Designing a nanobody against a flavodoxin family protein

How can a binder grip a surface that mixes greasy side chains, charged groups and exposed backbone, when every polar group it buries must give up water? That is the problem posed by this site, formed from helices, strands and loops of a flavodoxin family protein from Alphaproteobacteria.

The target sequence, possibly a single domain, is: MKRLLIIHHSMTDGTRQMGQAALEGAMGESNIAVAGMHAAETSAEDLLESDGYIFATPENLASMAGVMKDFFDRCYYPLLDQIQGRPYATQTPEAIAAPKTISTADLARCHELGAAFAAGLTAGIF

The starting nanobody is: QVQLVESGGGLVQPRGSLRLSCAASGFTSSFYGMSWYRQAPGKEREMVSTIAWYSGTTNYSDSVKGRFTISRDNAKNTVYLHMNSLKPEDTAVYYCNADDPRKSPWGQGTQVTVSS

This is the structural model for those sequences.
């Protein structure tokens, strides 16, 4: 069984909503375990136990939020030799409204990404 | 650690019904899926149904669609599998699982036997 880890940085609704949409898309695959964790709570062991990653962030990786950058510095980069071949994707909204909500179009894209990523993991095509 | 305890299995006649329960504790993930799996003698463990804990969105294997319903009770941290129109081919050990990266081990499961 393949494991998909979704890493997000919001304690309220923002990237958590995007991650939940991706989880629901991934649940369409029958042989995949999927869960989401806050970046501040994610450890190196969590990465090692997962086969693939989705990073839910309000901005692209070049301008990622400080919490997500801290996660990469603590966990991802130190493990790079062990995990660099594992598939990953990012999901960012085209625009994040200053309020707590993500657009329905962005949520649909997250769902589609989750479904496609899960299918790729179970089929072994990464 | 996540702990999962399955219950509610038993012997039932064809076209009968059962409700399985999965009591859960010790979660650390922000959001997760919970699932029922089953394993018949000499077969691989297979997914039966899943539920996204927070949204309540469900999925079913083709073999159980229309007959089984997964549900949750947030107050009790419990997932249910309502099985209707049971067939001899549904005979298996049923396991619940939480998709938590921090060890969601398989439990002992609960035996469901459908006999004529």
């Amino acid at each position: 069984m393949k494991r998909l880890l979704i890493i997000h940085h919001s304690m309220t609704d923002g990237t958590r909503q995007m991650g939940q949409a991706a989880l629901e898309g991934a649940m369409g695959e029958s042989n995949i375990a999927v869960a989401g964790m806050h970046a501040a709570e994610t450890s190196a062991e969590d990465l090692l136990e997962s086969d693939g990653y989705i990073f839910a962030t309000p901005e692209n990786l070049a301008s990622m939020a400080g919490v997500m950058k801290d996660f990469f510095d603590r966990c991802y980069y130190p493990l790079l030799d062990q995990i660099q071949g594992r598939p990953y994707a990012t999901q960012t909204p085209e625009a994040i409204a200053a309020p707590k909500t993500i657009s329905t179009a962005d949520l649909a894209r997250c769902h589609e990404l989750g479904a496609a990523f899960a299918a790729g993991l179970t089929a072994g095509i990464f | 650690q996540v702990q999962l305890v399955e219950s509610g299995g038993g012997l039932v006649q064809p076209r009968g019904s059962l409700r399985l329960s999965c009591a859960a504790s010790g979660f650390t993930s922000s959001f997760y899926g919970m699932s029922w799996y089953r394993q018949a003698p000499g077969k691989e463990r297979e997914m039966v149904s899943t539920i996204a804990w927070y949204s309540g969105t469900t999925n079913y294997s083709d073999s159980v669609k229309g007959r089984f319903t997964i549900s949750r009770d947030n107050a009790k941290n419990t997932v249910y599998l309502h099985m209707n129109s049971l067939k001899p081919e549904d005979t298996a050990v049923y396991y619940c699982n939480a998709d938590d990266p921090r060890k969601s081990p398989w439990g002992q499961g609960t035996q469901v036997t459908v006999s004529s």

All structures and outcomes are computed rather than measured, with each effect judged by comparing modelled interfaces. Numbering runs sequentially along each chain, not by an antibody scheme. Each variant is made from the incumbent, the best design so far, and residues belong to the binder unless assigned to the target.

Q: What does p.Gly33Lys do in CDR1?

A: Predicted affinity rises, and the edit is kept. Glycine only grazes target Leu23 and Val34. Lysine lies against target Met27 and Val34 and hydrogen-bonds to the backbone of target Ile32. Its long hydrocarbon stem and polar tip seem to suit a greasy patch bordered by backbone.

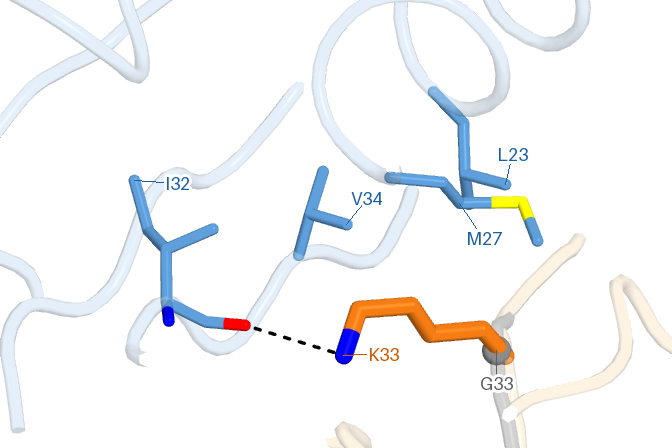
The p.Gly33Lys edit, with the old residue gray, the new orange, and target Leu23, Met27, Ile32 and Val34 blue. Dashes in these pictures mark polar contacts in a single prediction; the discussion ignores those that don't recur across predictions.

Q: What follows from p.Ser29Ala in CDR1 together with p.Ser55Thr and p.Thr57Tyr in CDR2?

A: The result is a predicted gain, and all three edits join the incumbent. Position 29 remains peripheral. Thr55 retains serine's hydrogen bond to target Glu24 and adds contact with target Gln20. Tyr57 gives up threonine's hydrogen bond to target Glu24 but still rests against it, while reaching target Met27 and hydrogen-bonding to target His111. Broader coverage of the helices may help, though no edit can be credited alone.

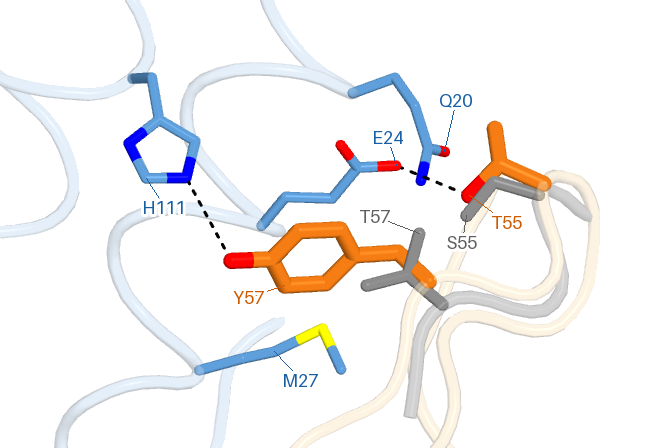
The p.Thr57Tyr and p.Ser55Thr edits with target Gln20, Glu24, Met27 and His111.

Q: How does p.Thr55Ala fare?

A: Predicted affinity falls, so Thr55 stays. Alanine loses the contact with target Gln20 and has no hydroxyl to offer target Glu24, which suggests that a small hydrogen-bond donor is useful here.

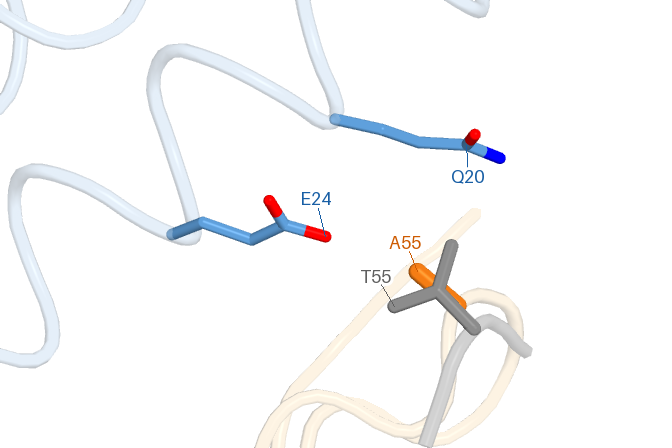
The p.Thr55Ala edit beside target Gln20 and Glu24.

Q: Back in CDR1, what is the effect of p.Tyr32Leu?

A: It brings a predicted gain and is carried forward. In the incumbent, tyrosine only skims target Leu23, Val34 and Ala35. Leucine settles against target Ala35, and neighbouring Lys33 gains a backbone-to-backbone hydrogen bond with target Val34. The smaller side chain may let the loop sit closer along the strand.

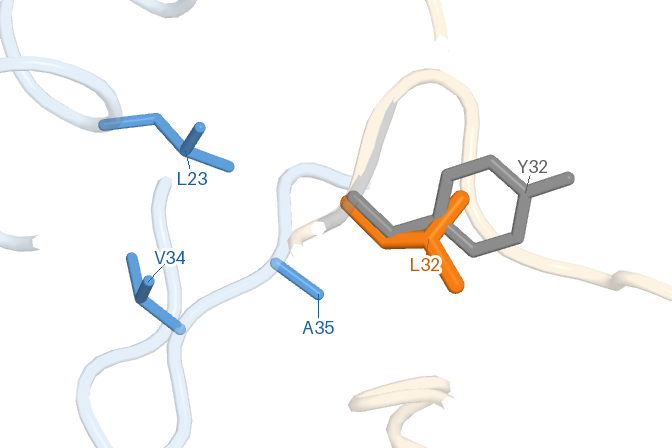
The p.Tyr32Leu edit with target Leu23, Val34 and Ala35.

Q: What happens when p.Tyr54His and p.Tyr57Thr in CDR2 accompany p.Pro101Asp in CDR3?

A: Predicted affinity falls sharply, and the incumbent stands. Beforehand, Tyr54 touches target Arg16, Tyr57 covers target Glu24, Met27 and His111, and Pro101 meets target Leu5 and Met37. The variant cannot be placed reliably, so its contacts are unknown. Smaller side chains and a charge beside nonpolar residues are plausible costs, but they cannot be separated.

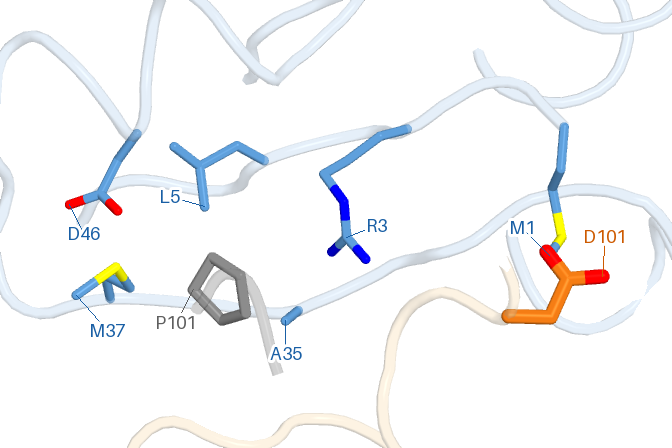
The p.Pro101Asp edit, overlaid on the incumbent's pose, near target Arg3, Leu5, Met37 and Asp46.

Q: How does the interface respond to p.Asp99Leu in CDR3?

A: There is a large predicted loss, and the edit is dropped. Aspartate contacts target Ala33 and Val34, hydrogen-bonds to the latter's backbone, and uses its own backbone to bond with target Arg3. Leucine touches all of these, plus target Ala35, but without the hydrogen bonds. Nonpolar contact apparently cannot replace them.

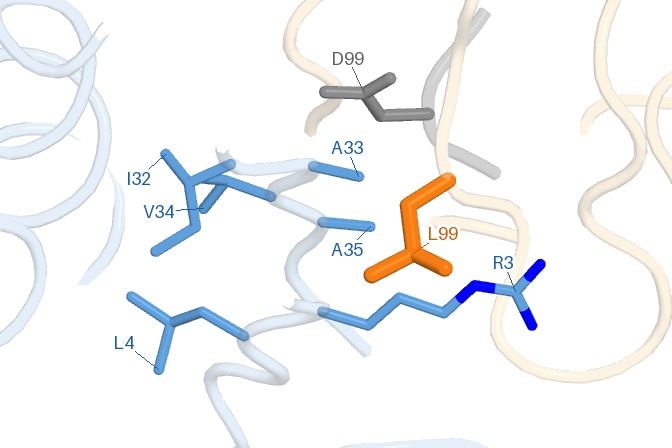
The p.Asp99Leu edit with target Arg3, Ala33, Val34 and Ala35.

Q: What does p.Asp100Tyr do next door?

A: It lowers predicted affinity, so Asp100 remains. Aspartate hardly meets target Arg3, whereas Tyr100 bonds to it through its own backbone. However, Phe31 and Lys33 lose their backbone pairing with target Gly36 and Val34, and Leu32 leaves target Ala35. That disturbance of CDR1 probably outweighs the new contact.

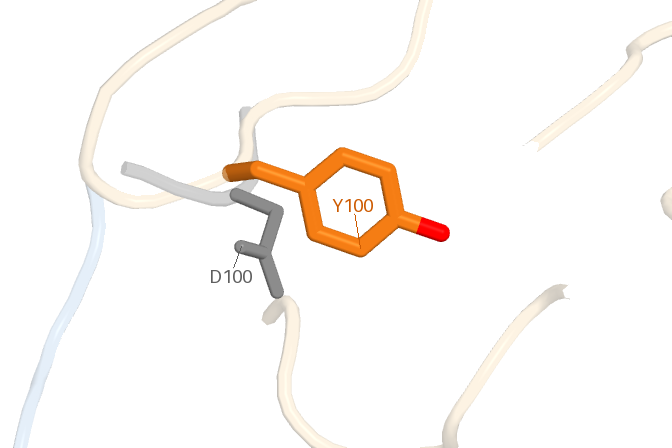
The p.Asp100Tyr edit, with no target residue near enough to draw.

Q: What comes of p.Asp99Thr?

A: A predicted loss follows, leaving the incumbent in place. Threonine preserves the contact with target Ala33 and the hydrogen bond to the backbone of target Val34, but not the bond to target Arg3. Leu32's contact and Lys33's backbone pairing also go. A short polar substitute seems to do only part of aspartate's job.

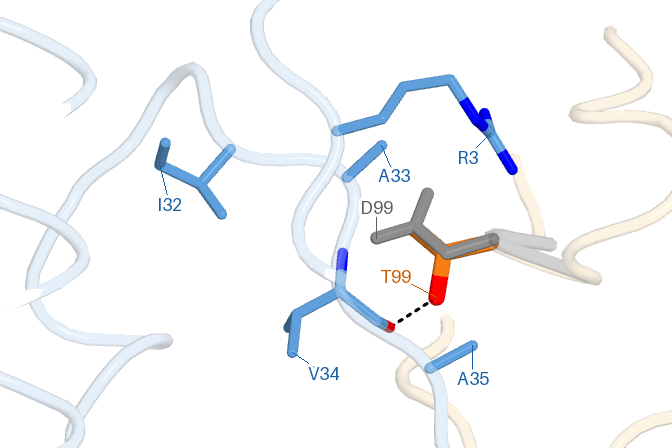
The p.Asp99Thr edit near target Arg3, Ala33 and Val34.

Q: And p.Asp99Glu?

A: Predicted affinity falls steeply, and Asp99 is retained. Glutamate still touches target Ala33 but loses the hydrogen bonds to target Arg3 and Val34, and Leu32 and Lys33 loosen again. With the charge unchanged, the extra methylene is the likely problem.

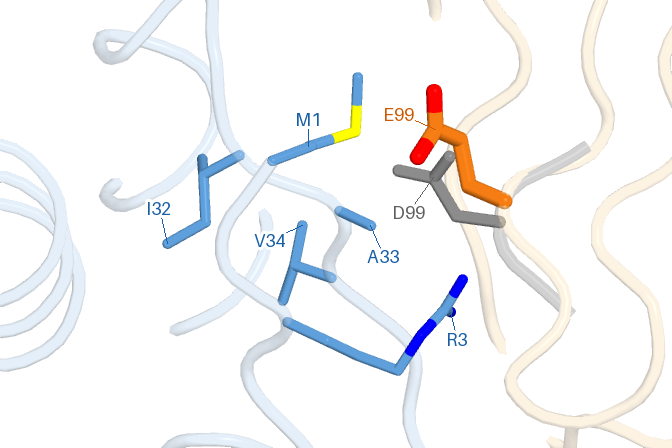
The p.Asp99Glu edit near target Met1, Arg3, Ala33 and Val34.

Q: How does p.Phe31Ile fare in CDR1?

A: The predicted loss is large, so Phe31 stays. Its ring nestles among target Ile6, His8, Arg16, Gly19, Gln20, Leu23 and Gly36, between helix and strands. Isoleucine finds no lasting contact, the binder shifts, and binder Ser30 loses its bonds to target His8 and Gly36. A shorter, branched side chain probably cannot fill the flat ring's place.

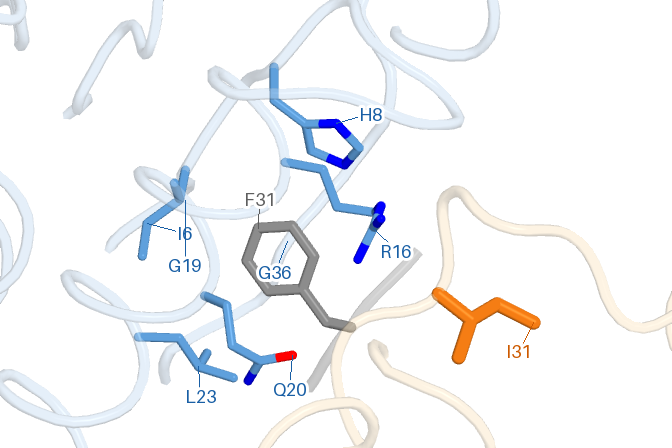
The p.Phe31Ile edit among target Ile6, His8, Arg16, Gly19, Gln20, Leu23 and Gly36.

Q: What results from p.Asn59Tyr in CDR2 with p.Asp100Trp and p.Lys103His in CDR3?

A: Predicted affinity drops far below the incumbent's, and none is kept. Position 59 loses its hydrogen bond to the backbone of target Met27. Positions 100 and 103, formerly just brushing target Arg3, now touch target Met37, and His103 bonds to target Glu41 and Asp46. But the binder moves, and its Ser30 lets go of target His8 and Gly36. The new contacts seem to come at the old arrangement's expense, though which edit is responsible is unclear.

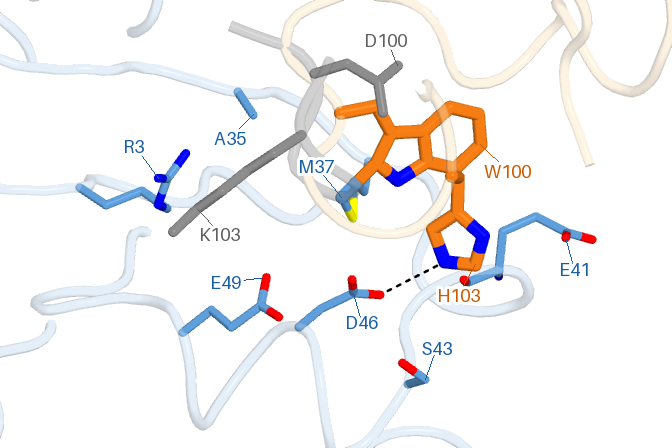
The p.Asp100Trp and p.Lys103His edits with target Arg3, Met37, Glu41 and Asp46.

Q: What is the effect of p.Arg102Ala in CDR3?

A: It causes a large predicted loss and is discarded. Arginine forms a salt bridge with target Asp46 and a hydrogen bond to the backbone of target Glu41. Alanine holds no stable contact, presumably lacking both reach and charge.

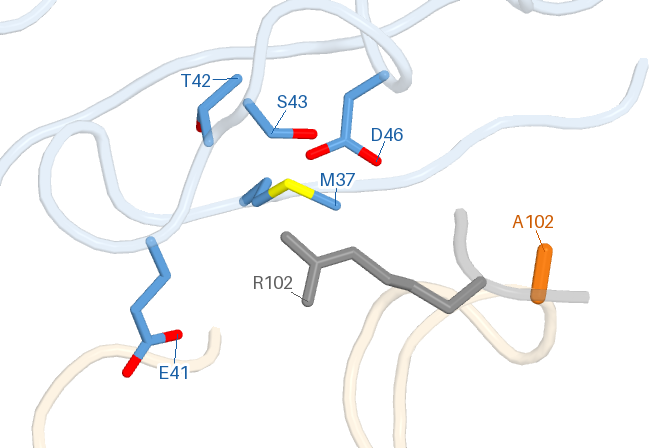
The p.Arg102Ala edit with target Met37, Glu41 and Asp46.

Q: What does p.Ile51Met do in CDR2?

A: Predicted affinity is about the same, and the incumbent stays. Either side chain only grazes target Met27. Thr55 loses a hydrogen bond that it makes to target Gln20 in the incumbent, apparently at little cost.

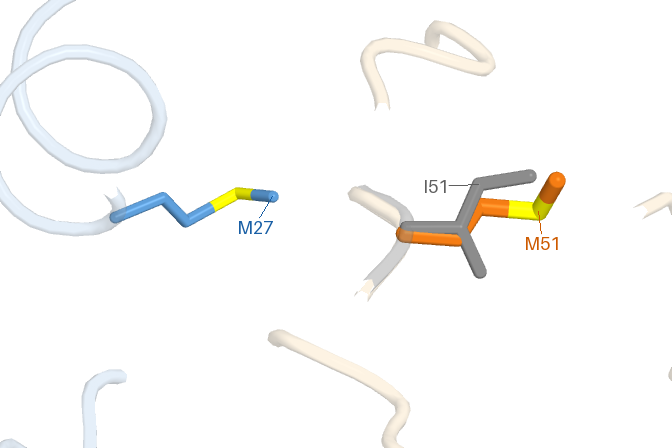
The p.Ile51Met edit beside target Met27.

Q: How does p.Arg102Trp compare with the incumbent?

A: Predicted affinity falls heavily, so Arg102 remains. Tryptophan lies against target Arg3, Ala33 and Ala35 instead of bonding to target Glu41 and Asp46, and contacts at Leu32 and Lys33 are lost. Lys103 takes up a salt bridge with target Asp46 without rescuing the variant. Bulk seems no substitute for a well-placed arginine.

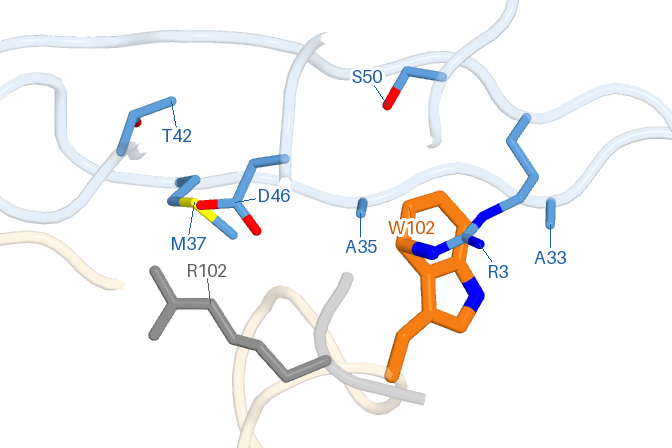
The p.Arg102Trp edit with target Arg3, Ala33, Ala35 and Asp46.

Q: What follows from p.Lys103Arg?

A: There is essentially no predicted change, and Lys103 stays. Lysine scarcely reaches target Arg3. Arginine gains a salt bridge and a hydrogen bond with target Glu49 but also presses against the positive target Arg3, so attraction and repulsion may cancel.

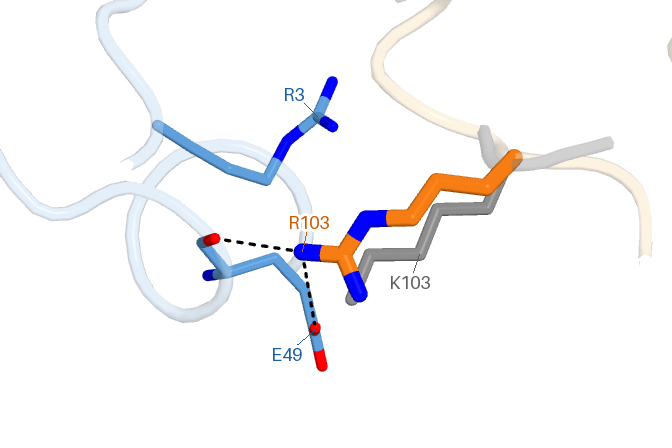
The p.Lys103Arg edit with target Arg3 and Glu49.

Q: What happens with p.Ser30Met in CDR1?

A: Predicted affinity falls, and the edit is left out. Serine hydrogen-bonds to target His8 and the backbone of target His38, while its own backbone bonds to target Arg16 and Gly36. Methionine merely brushes target Gly36 and Met37, and Lys33's backbone pairing goes. The longer, nonpolar side chain probably cannot fit this polar network.

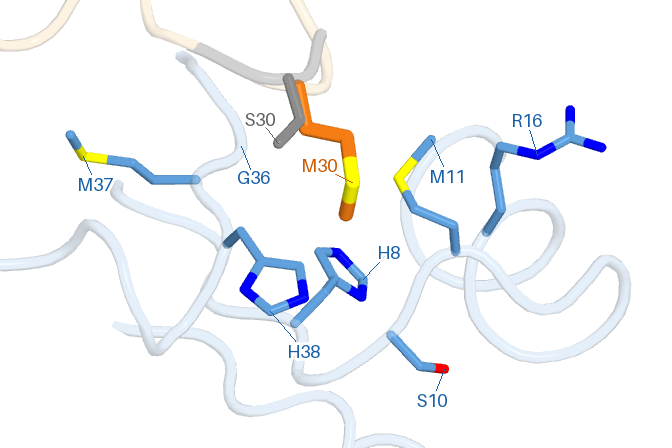
The p.Ser30Met edit with target His8, Arg16, Gly36, Met37 and His38.

The best design overall carries p.Ser29Ala, p.Tyr32Leu, p.Gly33Lys, p.Ser55Thr and p.Thr57Tyr. It shows a large predicted gain over the start, with a confidently modelled interface.

Its sequence is: QVQLVESGGGLVQPRGSLRLSCAASGFTASFLKMSWYRQAPGKEREMVSTIAWYTGYTNYSDSVKGRFTISRDNAKNTVYLHMNSLKPEDTAVYYCNADDPRKSPWGQGTQVTVSS

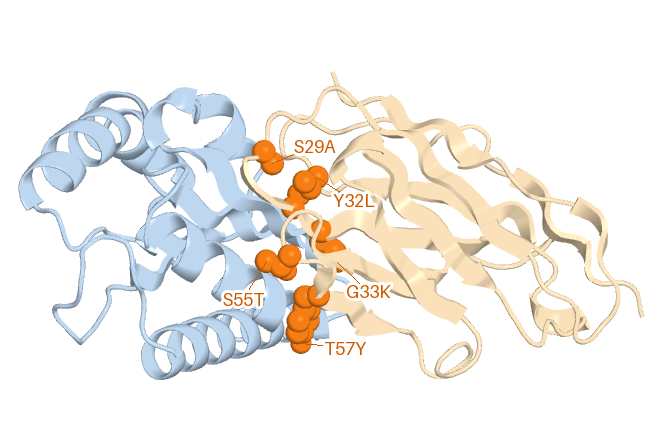
The final complex, with the target pale blue, the binder pale orange and side chains that differ from the start as orange spheres.

Against this target, the predictions favor a CDR1 that pairs with the strand backbone at target Val34 and Gly36, using a small polar Ser30, an aromatic Phe31, an aliphatic Leu32 and a long Lys33. In CDR2 they favor a hydroxyl at position 55 facing target Glu24 and, less certainly, tyrosine at 57. In CDR3 they favor a short aspartate at 99 and an arginine at 102 reaching target Asp46. They disfavor trading these polar anchors for nonpolar bulk, lengthening the acid at 99, removing the ring at 31, and adding contacts elsewhere at the cost of CDR1's backbone pairing.